# Nanobody variants against the RYK WIF domain

The target was the WIF domain of human tyrosine-protein kinase RYK.

Target sequence: LYLSEDEVRRLIGLDAELYYVRNDLISHYALSFSLLVPSETNFLHFTWHAKSKVEYKLGFQVDNVLAMDMPQVNISVQGEVPRTLSVFRVELSCTGKVDSEVMILMQLNLTVNSSKNFTVLNFKRRKMC

Starting nanobody, numbered sequentially rather than by an antibody scheme: QVQLVESGGGLVQPGGSLRLSCVASGFTVSGGFGVQVGWFRQAPGKEREGLSLISGGSDGGTSYSDSVKGRFTISRDNAKNTVYLQMNSLKPEDTAVYYCVAYDNTFYSSYKYWGQGTQVTVSS

This is the structural model for those sequences.
Amino acid sequence: LYLSEDEVRRLIGLDAELYYVRNDLISHYALSFSLLVPSETNFLHFTWHAKSKVEYKLGFQVDNVLAMDMPQVNISVQGEVPRTLSVFRVELSCTGKVDSEVMILMQLNLTVNSSKNFTVLNFKRRKMC
Amino acid sequence: QVQLVESGGGLVQPGGSLRLSCVASGFTVSGGFGVQVGWFRQAPGKEREGLSLISGGSDGGTSYSDSVKGRFTISRDNAKNTVYLQMNSLKPEDTAVYYCVAYDNTFYSSYKYWGQGTQVTVSS
């Protein structure tokens, strides 16, 4: 699970990939970032795949529903992580009614090989509305 | 069962002030990041307009629509489980029914609750 070079350039202006999970290792440092999303940027792109059966559940919280609609995704909010390298998209739509910086939490809950253990990844974004 | 009960509406002259209260039961106004409580209004023949929200998180972050920014102030009393709207410099166009609204969002479920509303009339 990572942000592509294009996504990182769009968000923070660096020519790099930002990995949250690589070779089954979690980067808690990368997860600690509260990345700024400019007002003109309405979509976030995450690149992912799994080498084995991994089930997921996606969820969102925002701190200001007057300023921004609840985030929407172009995939099911639960299912299986693709076995091939894939991109999912998160839509962040400002309402236009209230100007505010909106804090967004995205939670990705992963279950590996139908095990009872799961990993919870939390992502922070600050959307300018 | 969640209940939101508004009070403090009434008749006031232009330029005057009112303070609305929203008492919550079955719901905690300081219940964390996914909780937001605030105020909408609906004037006759118009759509509901969002006015202000206060976050249920410890920072108590607030937001305001442009129509009321600088005139209205939202606040929260956690001990009384109550949210207030202080309305200053009232204008005739502020005449509406004012509703308390609460959002209780987990990562995987969203709930929205409305009060019954309180009438505010700004008239000479």

All structures and binding effects were computed, not measured.

## Mutant 1

Gly34Ser and Gln36Thr in CDR1 and Asn105Ser in CDR3 were made in the starting nanobody, the initial reference. Gly34 had grazed RYK Gln61, Gln36 had hydrogen-bonded to the backbone of RYK Val62, Asn64 and Val65, and Asn105's backbone had bonded to RYK Gln61.

The predicted change in binding was a large decrease. No reliable pose emerged, and the swaps' effects could not be separated.

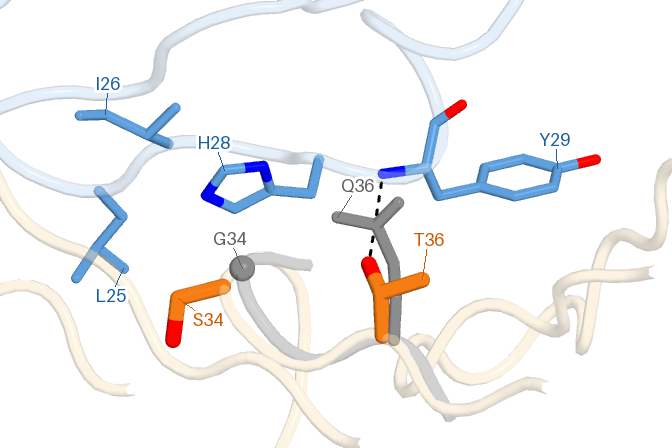
Gln36Thr and Gly34Ser near RYK Leu25, Ile26, His28 and Tyr29, with the old binder overlaid on the new pose (old side chains gray, new orange, target blue). Throughout, dashed lines are the polar contacts of just the one model drawn; a bond that most other predictions lack is treated as absent in the text.

## Mutant 2

Gly31Ser and Gln36Asn in CDR1 accompanied Tyr108Phe in CDR3. Gly31 had no stable contact, Gln36 had held the target backbone, and Tyr108 had lain along RYK Lys57 to Gly59, hydrogen-bonding to Gln107.

Against RYK, this variant was a worse predicted binder than the reference. Ser31 stayed free, Phe108 lost the hydroxyl's bond, and Asn36 bonded only to RYK Val62, plausibly because it is shorter than glutamine.

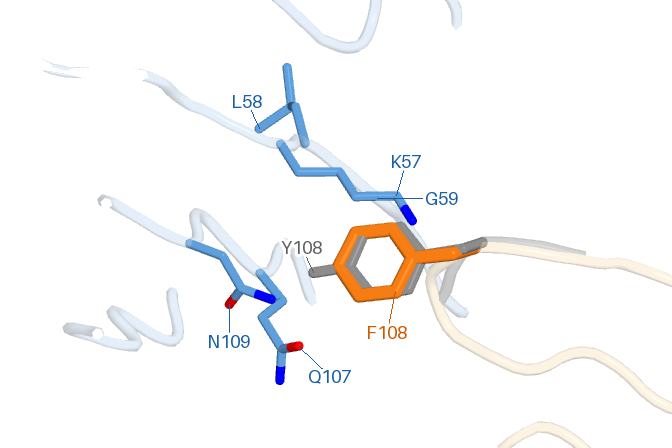
Tyr108Phe with RYK Lys57, Leu58, Gly59, Gln107 and Asn109.

## Mutant 3

Tyr108Asp alone replaced the ring lying along RYK Lys57 to Gly59 with a small acid.

The swap was predicted to make the nanobody bind slightly worse. Asp108 formed a salt bridge with RYK Lys57, which perhaps partly offset losing the ring's contacts and the backbone hydrogen bond between binder Phe107 and RYK Phe60.

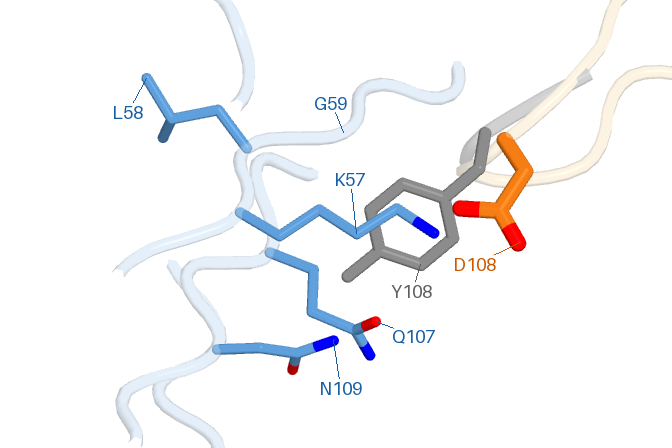
Tyr108Asp with RYK Lys57, Leu58, Gly59, Gln107 and Asn109.

## Mutant 4

Thr28Ser changed a CDR1 residue without lasting contacts, and Tyr103Phe changed a CDR3 ring resting against RYK Val65.

Computed binding was essentially unchanged, and neither swap was kept. Ser28 remained free and Phe103 still met RYK Val65, suggesting that this hydrophobic contact did not need the hydroxyl.

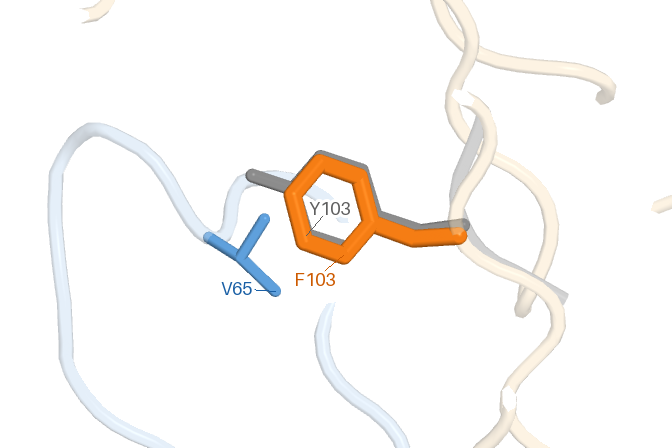
Tyr103Phe beside RYK Val65.

## Mutant 5

Asn105Tyr placed a large ring on the residue whose backbone had bonded to RYK Gln61.

This variant was modelled as a poorer binder than the reference. It had no dependable pose, so contacts could not explain the loss.

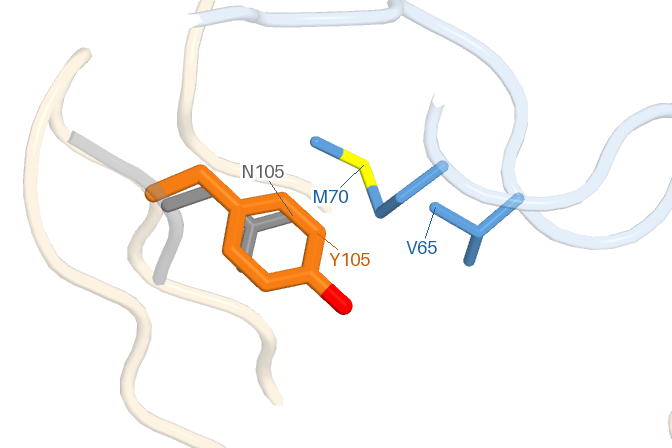
Asn105Tyr with RYK Val65 and Met70.

## Mutant 6

Gln36Asn, Tyr103Phe and Tyr108Phe were combined. Gln36 had bonded to the RYK loop backbone, Tyr103 had touched RYK Val65, and Tyr108 had bonded to RYK Gln107.

Together they left the nanobody's predicted binding about the same, and the reference stood. Both rings stayed in contact, but Asn36 only brushed the loop. The contacts did not explain why this fared better than mutant 2, which shared Gln36Asn and Tyr108Phe.

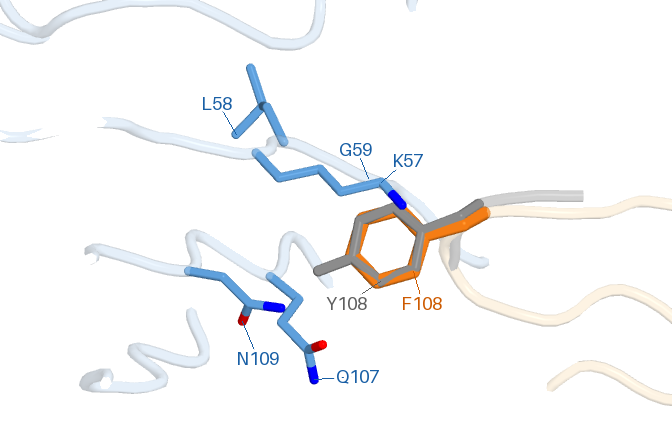
Tyr108Phe beside RYK Lys57 to Gly59, Gln107 and Asn109.

## Mutant 7

Gln36Trp replaced the loop-binding amide, and Phe107Lys replaced a CDR3 ring. Phe107 had covered RYK strand residues Gly59 to Gln61 and Leu105 to Gln107, pairing backbones with Phe60.

Predicted binding fell steeply, and no trustworthy pose was found. Crowding at binder position 36, a charge in place of the ring, or both could have been responsible.

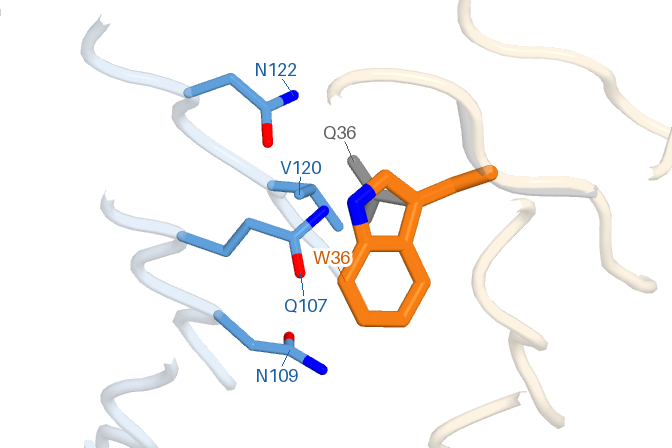
Gln36Trp near RYK Gln107, Asn109, Val120 and Asn122, with the old binder overlaid on the new pose.

## Mutant 8

Phe33Asn in CDR1 was paired with Phe107His. Phe33 had nestled against RYK Gln61, Val62, Asp63, Met103 and Leu105, next to the strand surface under binder Phe107.

The variant was a far worse predicted binder than the reference and could not be placed reliably. Making both residues more polar probably removed much of the hydrophobic contact.

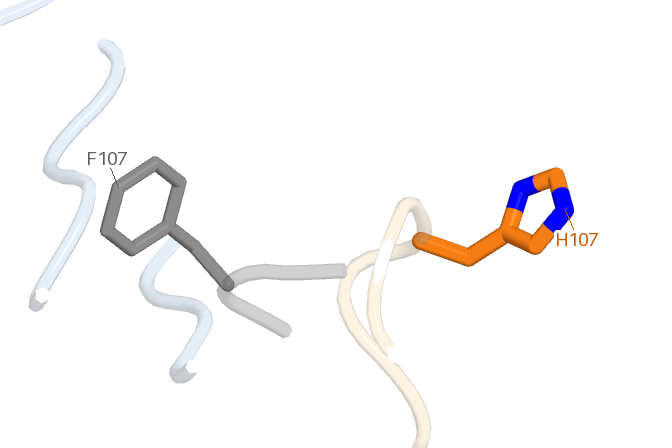
Phe107His, with the old binder overlaid on the new pose and no target residue close enough to draw.

## Mutant 9

Thr28Ser was combined with Asn105Gln. Thr28 had no steady partner, and Asn105 had offered only its backbone bond to RYK Gln61.

The swaps were predicted to make the nanobody bind better, and both entered the reference. Gln105 kept that bond, leaned against RYK Gln61 and Met70, and hydrogen-bonded to the target's Val62 backbone. Ser28 remained free, so glutamine's extra reach was the likelier cause, although it was not tested alone.

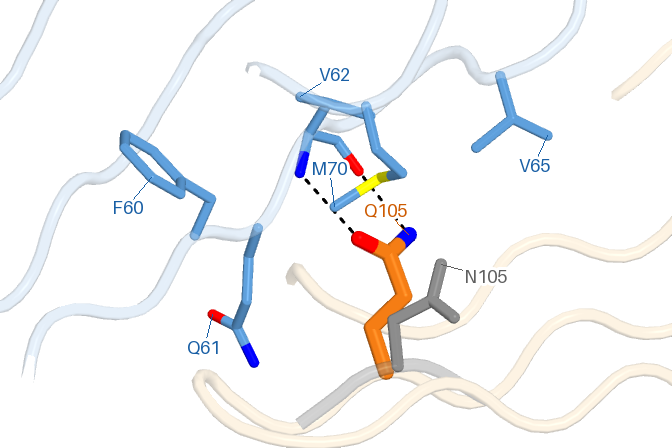
Asn105Gln with RYK Phe60, Gln61, Val62, Val65 and Met70.

## Mutant 10

Gln36Arg, Gln105Met and Phe107Tyr were made together. Both glutamines had bonded to the target backbone, and Phe107 had covered the strands around RYK Phe60 and Leu105.

The computed effect on binding was a large drop, with no credible pose. Losing both amides was a plausible cause, but the added hydroxyl could not be excluded.

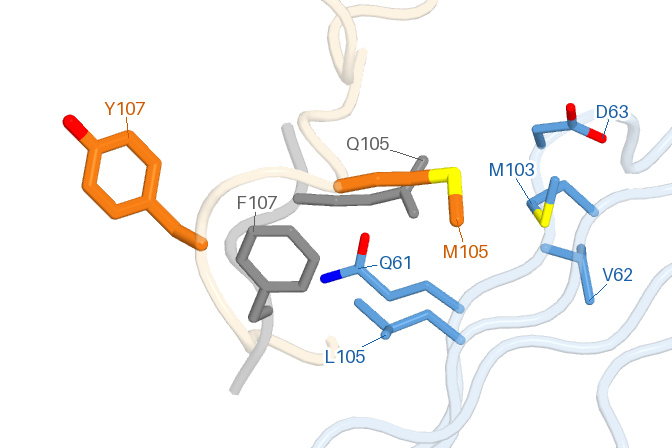
Gln105Met and Phe107Tyr near RYK Gln61 to Asp63, Met103 and Leu105, with the old binder overlaid on the new pose.

## Mutant 11

Ser55Arg in CDR2 joined Tyr103Phe and Asp104Leu in CDR3. Ser55 had scarcely reached RYK Asp63, Tyr103 had rested on RYK Val65, and Asp104 had no stable contact.

This variant was a better predicted binder than the reference and replaced it. Arg55 lay against RYK Asp63 and formed a salt bridge, Phe103 kept the valine contact, and Leu104 stayed free. The charge pair offered the most visible explanation, though no swap was isolated.

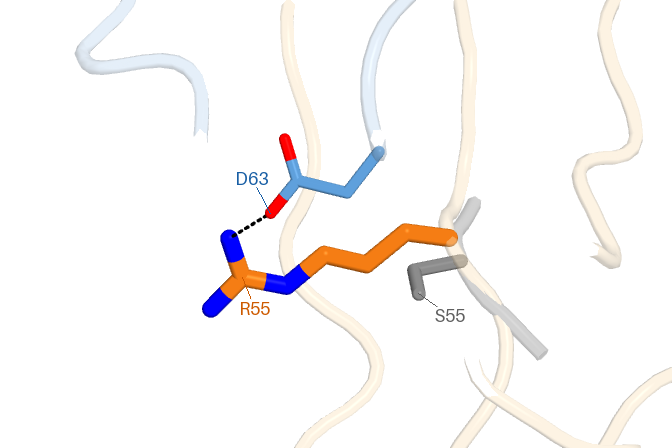
Ser55Arg beside RYK Asp63.

## Mutant 12

Gly61Arg added a positive charge at a CDR2 position that had no lasting target contact.

The swap was expected to make little difference to binding and was not kept. Arg61 found no partner either. Binder Gln36 gained contact with RYK Val65, and a like-charge approach between binder Asp66 and RYK Asp99 disappeared, apparently without net benefit.

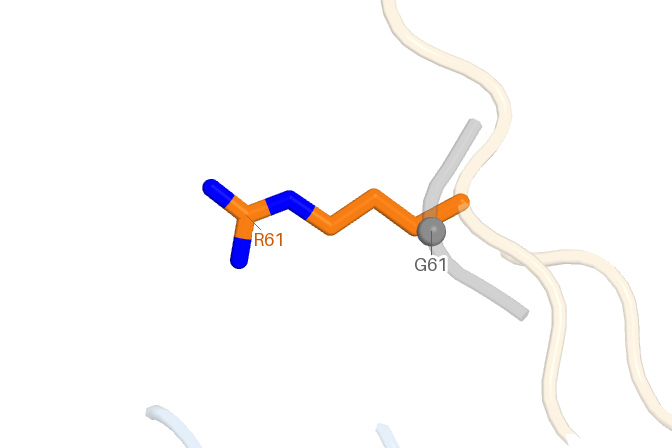
Gly61Arg, with no target residue close enough to draw.

## Mutant 13

Gly32Tyr in CDR1 and Gly61Thr in CDR2 accompanied Gln105Asn. Neither glycine had a steady partner, whereas Gln105 had engaged RYK Gln61, Val62 and Met70.

Predicted binding decreased. Tyr32 skimmed RYK Gln61, Thr61 stayed free, and Asn105 retained only its backbone bond. The shorter amide likely cost more than binder Arg55 gained from new hydrogen bonds to RYK Asp63 and Ser100.

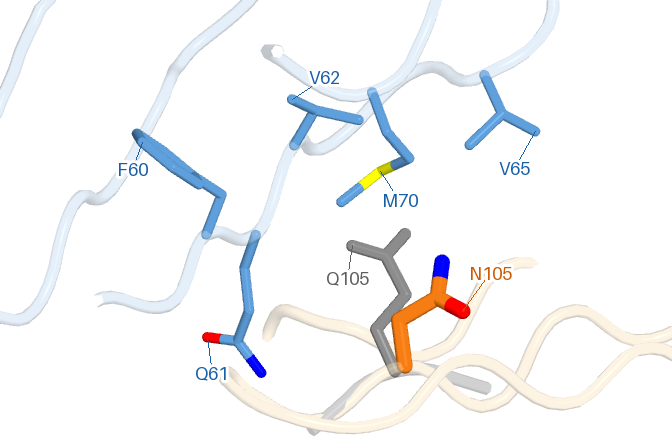
Gln105Asn with RYK Phe60, Gln61, Val62, Val65 and Met70.

## Mutant 14

Ser58Asn in CDR2 was combined with Gln105Asn and Tyr108Phe. Ser58 had been free, Gln105 had reached RYK Val62 and Met70, and Tyr108 had bonded to RYK Gln107.

The variant was computed to be a weaker binder than the reference. Asn58 made no stable contact, Asn105 kept only its backbone bond, and Phe108 stayed against the strand without a hydrogen bond. Either CDR3 swap could have contributed.

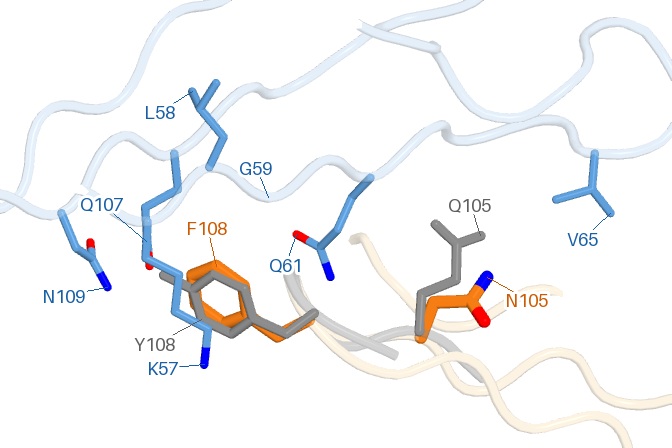
Tyr108Phe and Gln105Asn with RYK Lys57 to Gly59, Gln61, Val65, Gln107 and Asn109.

## Mutant 15

Phe33Asn and Gln36Tyr both altered CDR1. Phe33 had covered the patch around RYK Met103 and Leu105, and Gln36 had bonded to the neighboring loop backbone.

The pair was predicted to make the nanobody bind far worse, and no convincing pose remained. The result echoed mutants 7 and 8, suggesting that losing this ring, enlarging position 36, or both were poorly tolerated.

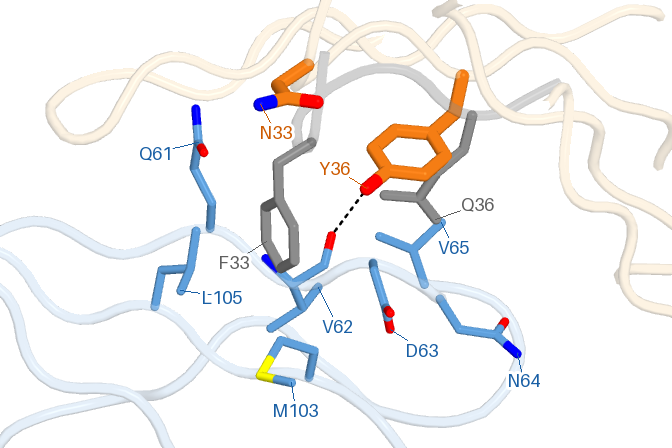
Gln36Tyr and Phe33Asn with RYK Gln61 to Val65, Met103 and Leu105.

## Mutant 16

Ser110Leu alone enlarged a CDR3 residue that had only grazed RYK Met70.

Predicted binding rose slightly, and the swap entered the reference. Leu110 settled against RYK Val65, and binder Tyr108 gained a hydrogen bond to RYK Asn109. Extra nonpolar cover for the valine, already touched by binder Phe103, probably supplied the modest gain.

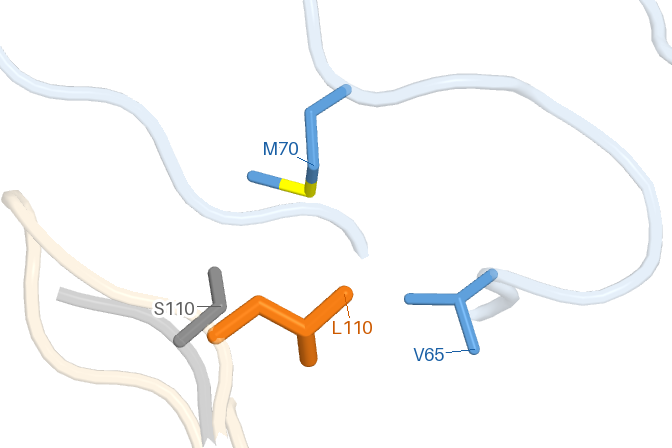
Ser110Leu with RYK Val65 and Met70.

## Mutant 17

Val35Thr in CDR1 came with Gln36Asn and Gln105Asn. Val35 had no steady target contact, while both glutamines had bonded to the backbone of RYK Val62.

This variant was a much weaker predicted binder than the reference. Thr35 stayed free, Asn36 bonded to the backbone of RYK Asp63 and Val65, and binder Leu110 lost its valine contact. Asn105 preserved glutamine's contacts this time, so the contacts only partly explained so large a loss.

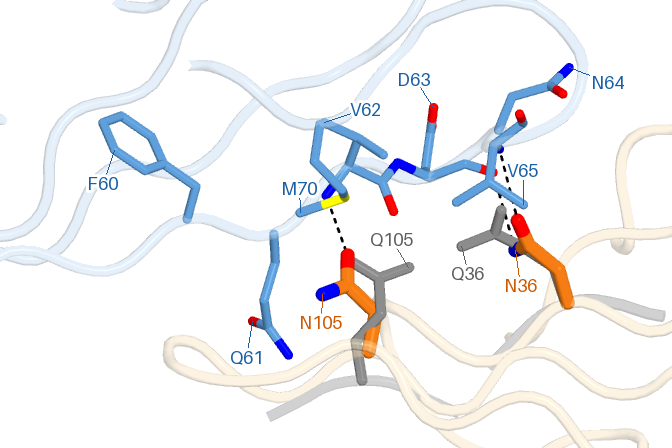
Gln105Asn and Gln36Asn with RYK Phe60 to Val65 and Met70.

## Mutant 18

Gln105Tyr was paired with Tyr108Asp. Gln105 had engaged RYK Gln61, Val62 and Met70, while Tyr108 had lain along RYK Lys57 to Gly59, bonding to Gln107 and Asn109.

The swaps were predicted to make the nanobody bind far worse. Tyr105 kept the same neighbors but lost the backbone bond to RYK Gln61, and Asp108 formed a salt bridge with RYK Lys57. Binder Phe107 gained other contacts but lost its backbone pairing with RYK Phe60, as in mutant 3. CDR3 may have slipped along the target strand.

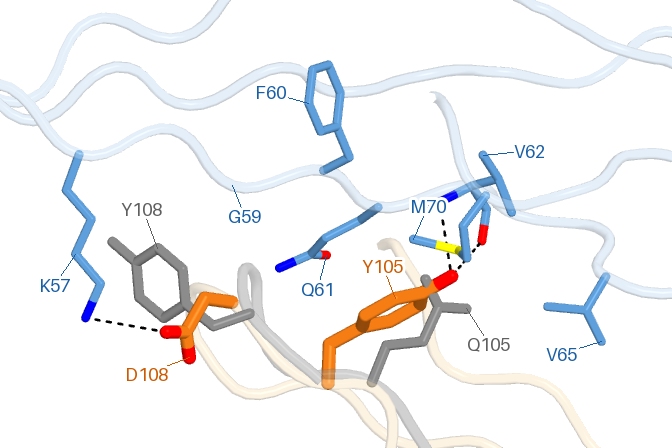
Gln105Tyr and Tyr108Asp with RYK Lys57, Gly59 to Val62, Val65 and Met70.

## Final design and what RYK favors

Mutant 16 ranked highest, carrying Thr28Ser, Ser55Arg, Tyr103Phe, Asp104Leu, Asn105Gln and Ser110Leu. It was predicted to bind far better than the start, with a confidently modelled interface.

Final sequence: QVQLVESGGGLVQPGGSLRLSCVASGFSVSGGFGVQVGWFRQAPGKEREGLSLIRGGSDGGTSYSDSVKGRFTISRDNAKNTVYLQMNSLKPEDTAVYYCVAFLQTFYSLYKYWGQGTQVTVSS

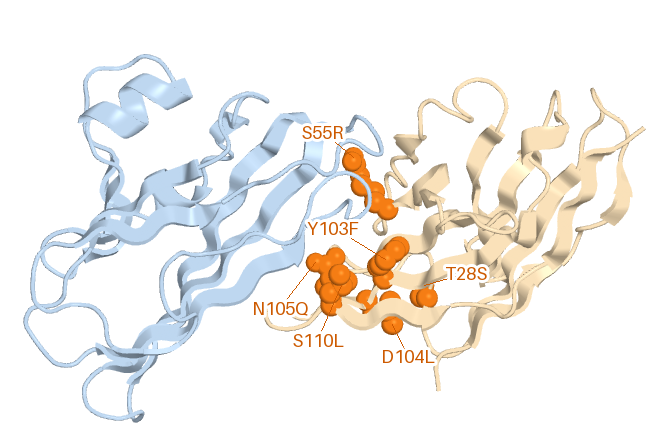
The whole final complex, with RYK pale blue, the nanobody pale orange and side chains that differ from the start as orange spheres.

The predictions favored aromatic binder residues over the RYK strands: Phe33 by the target's Met103 and Leu105, Phe107 pairing backbones with its Phe60, and Tyr108 along its Lys57 to Gly59. They also favored glutamines at binder positions 36 and 105, whose long amides reached the target backbone around Val62. Better-ranked designs added Arg55 opposite RYK Asp63 and, for a slight gain, Leu110 against RYK Val65, where either tyrosine or phenylalanine served at binder position 103.

The predictions generally disfavored shortening or enlarging those glutamines, making positions 33 and 107 polar or charged, and placing aspartate at 108. Positions 33, 36 and 107 were only changed alongside others, and Asn36 was tolerated once, so their individual requirements were less certain. Overall, the models preferred rings on the strands, long amides at the exposed backbone and a positive charge facing RYK Asp63.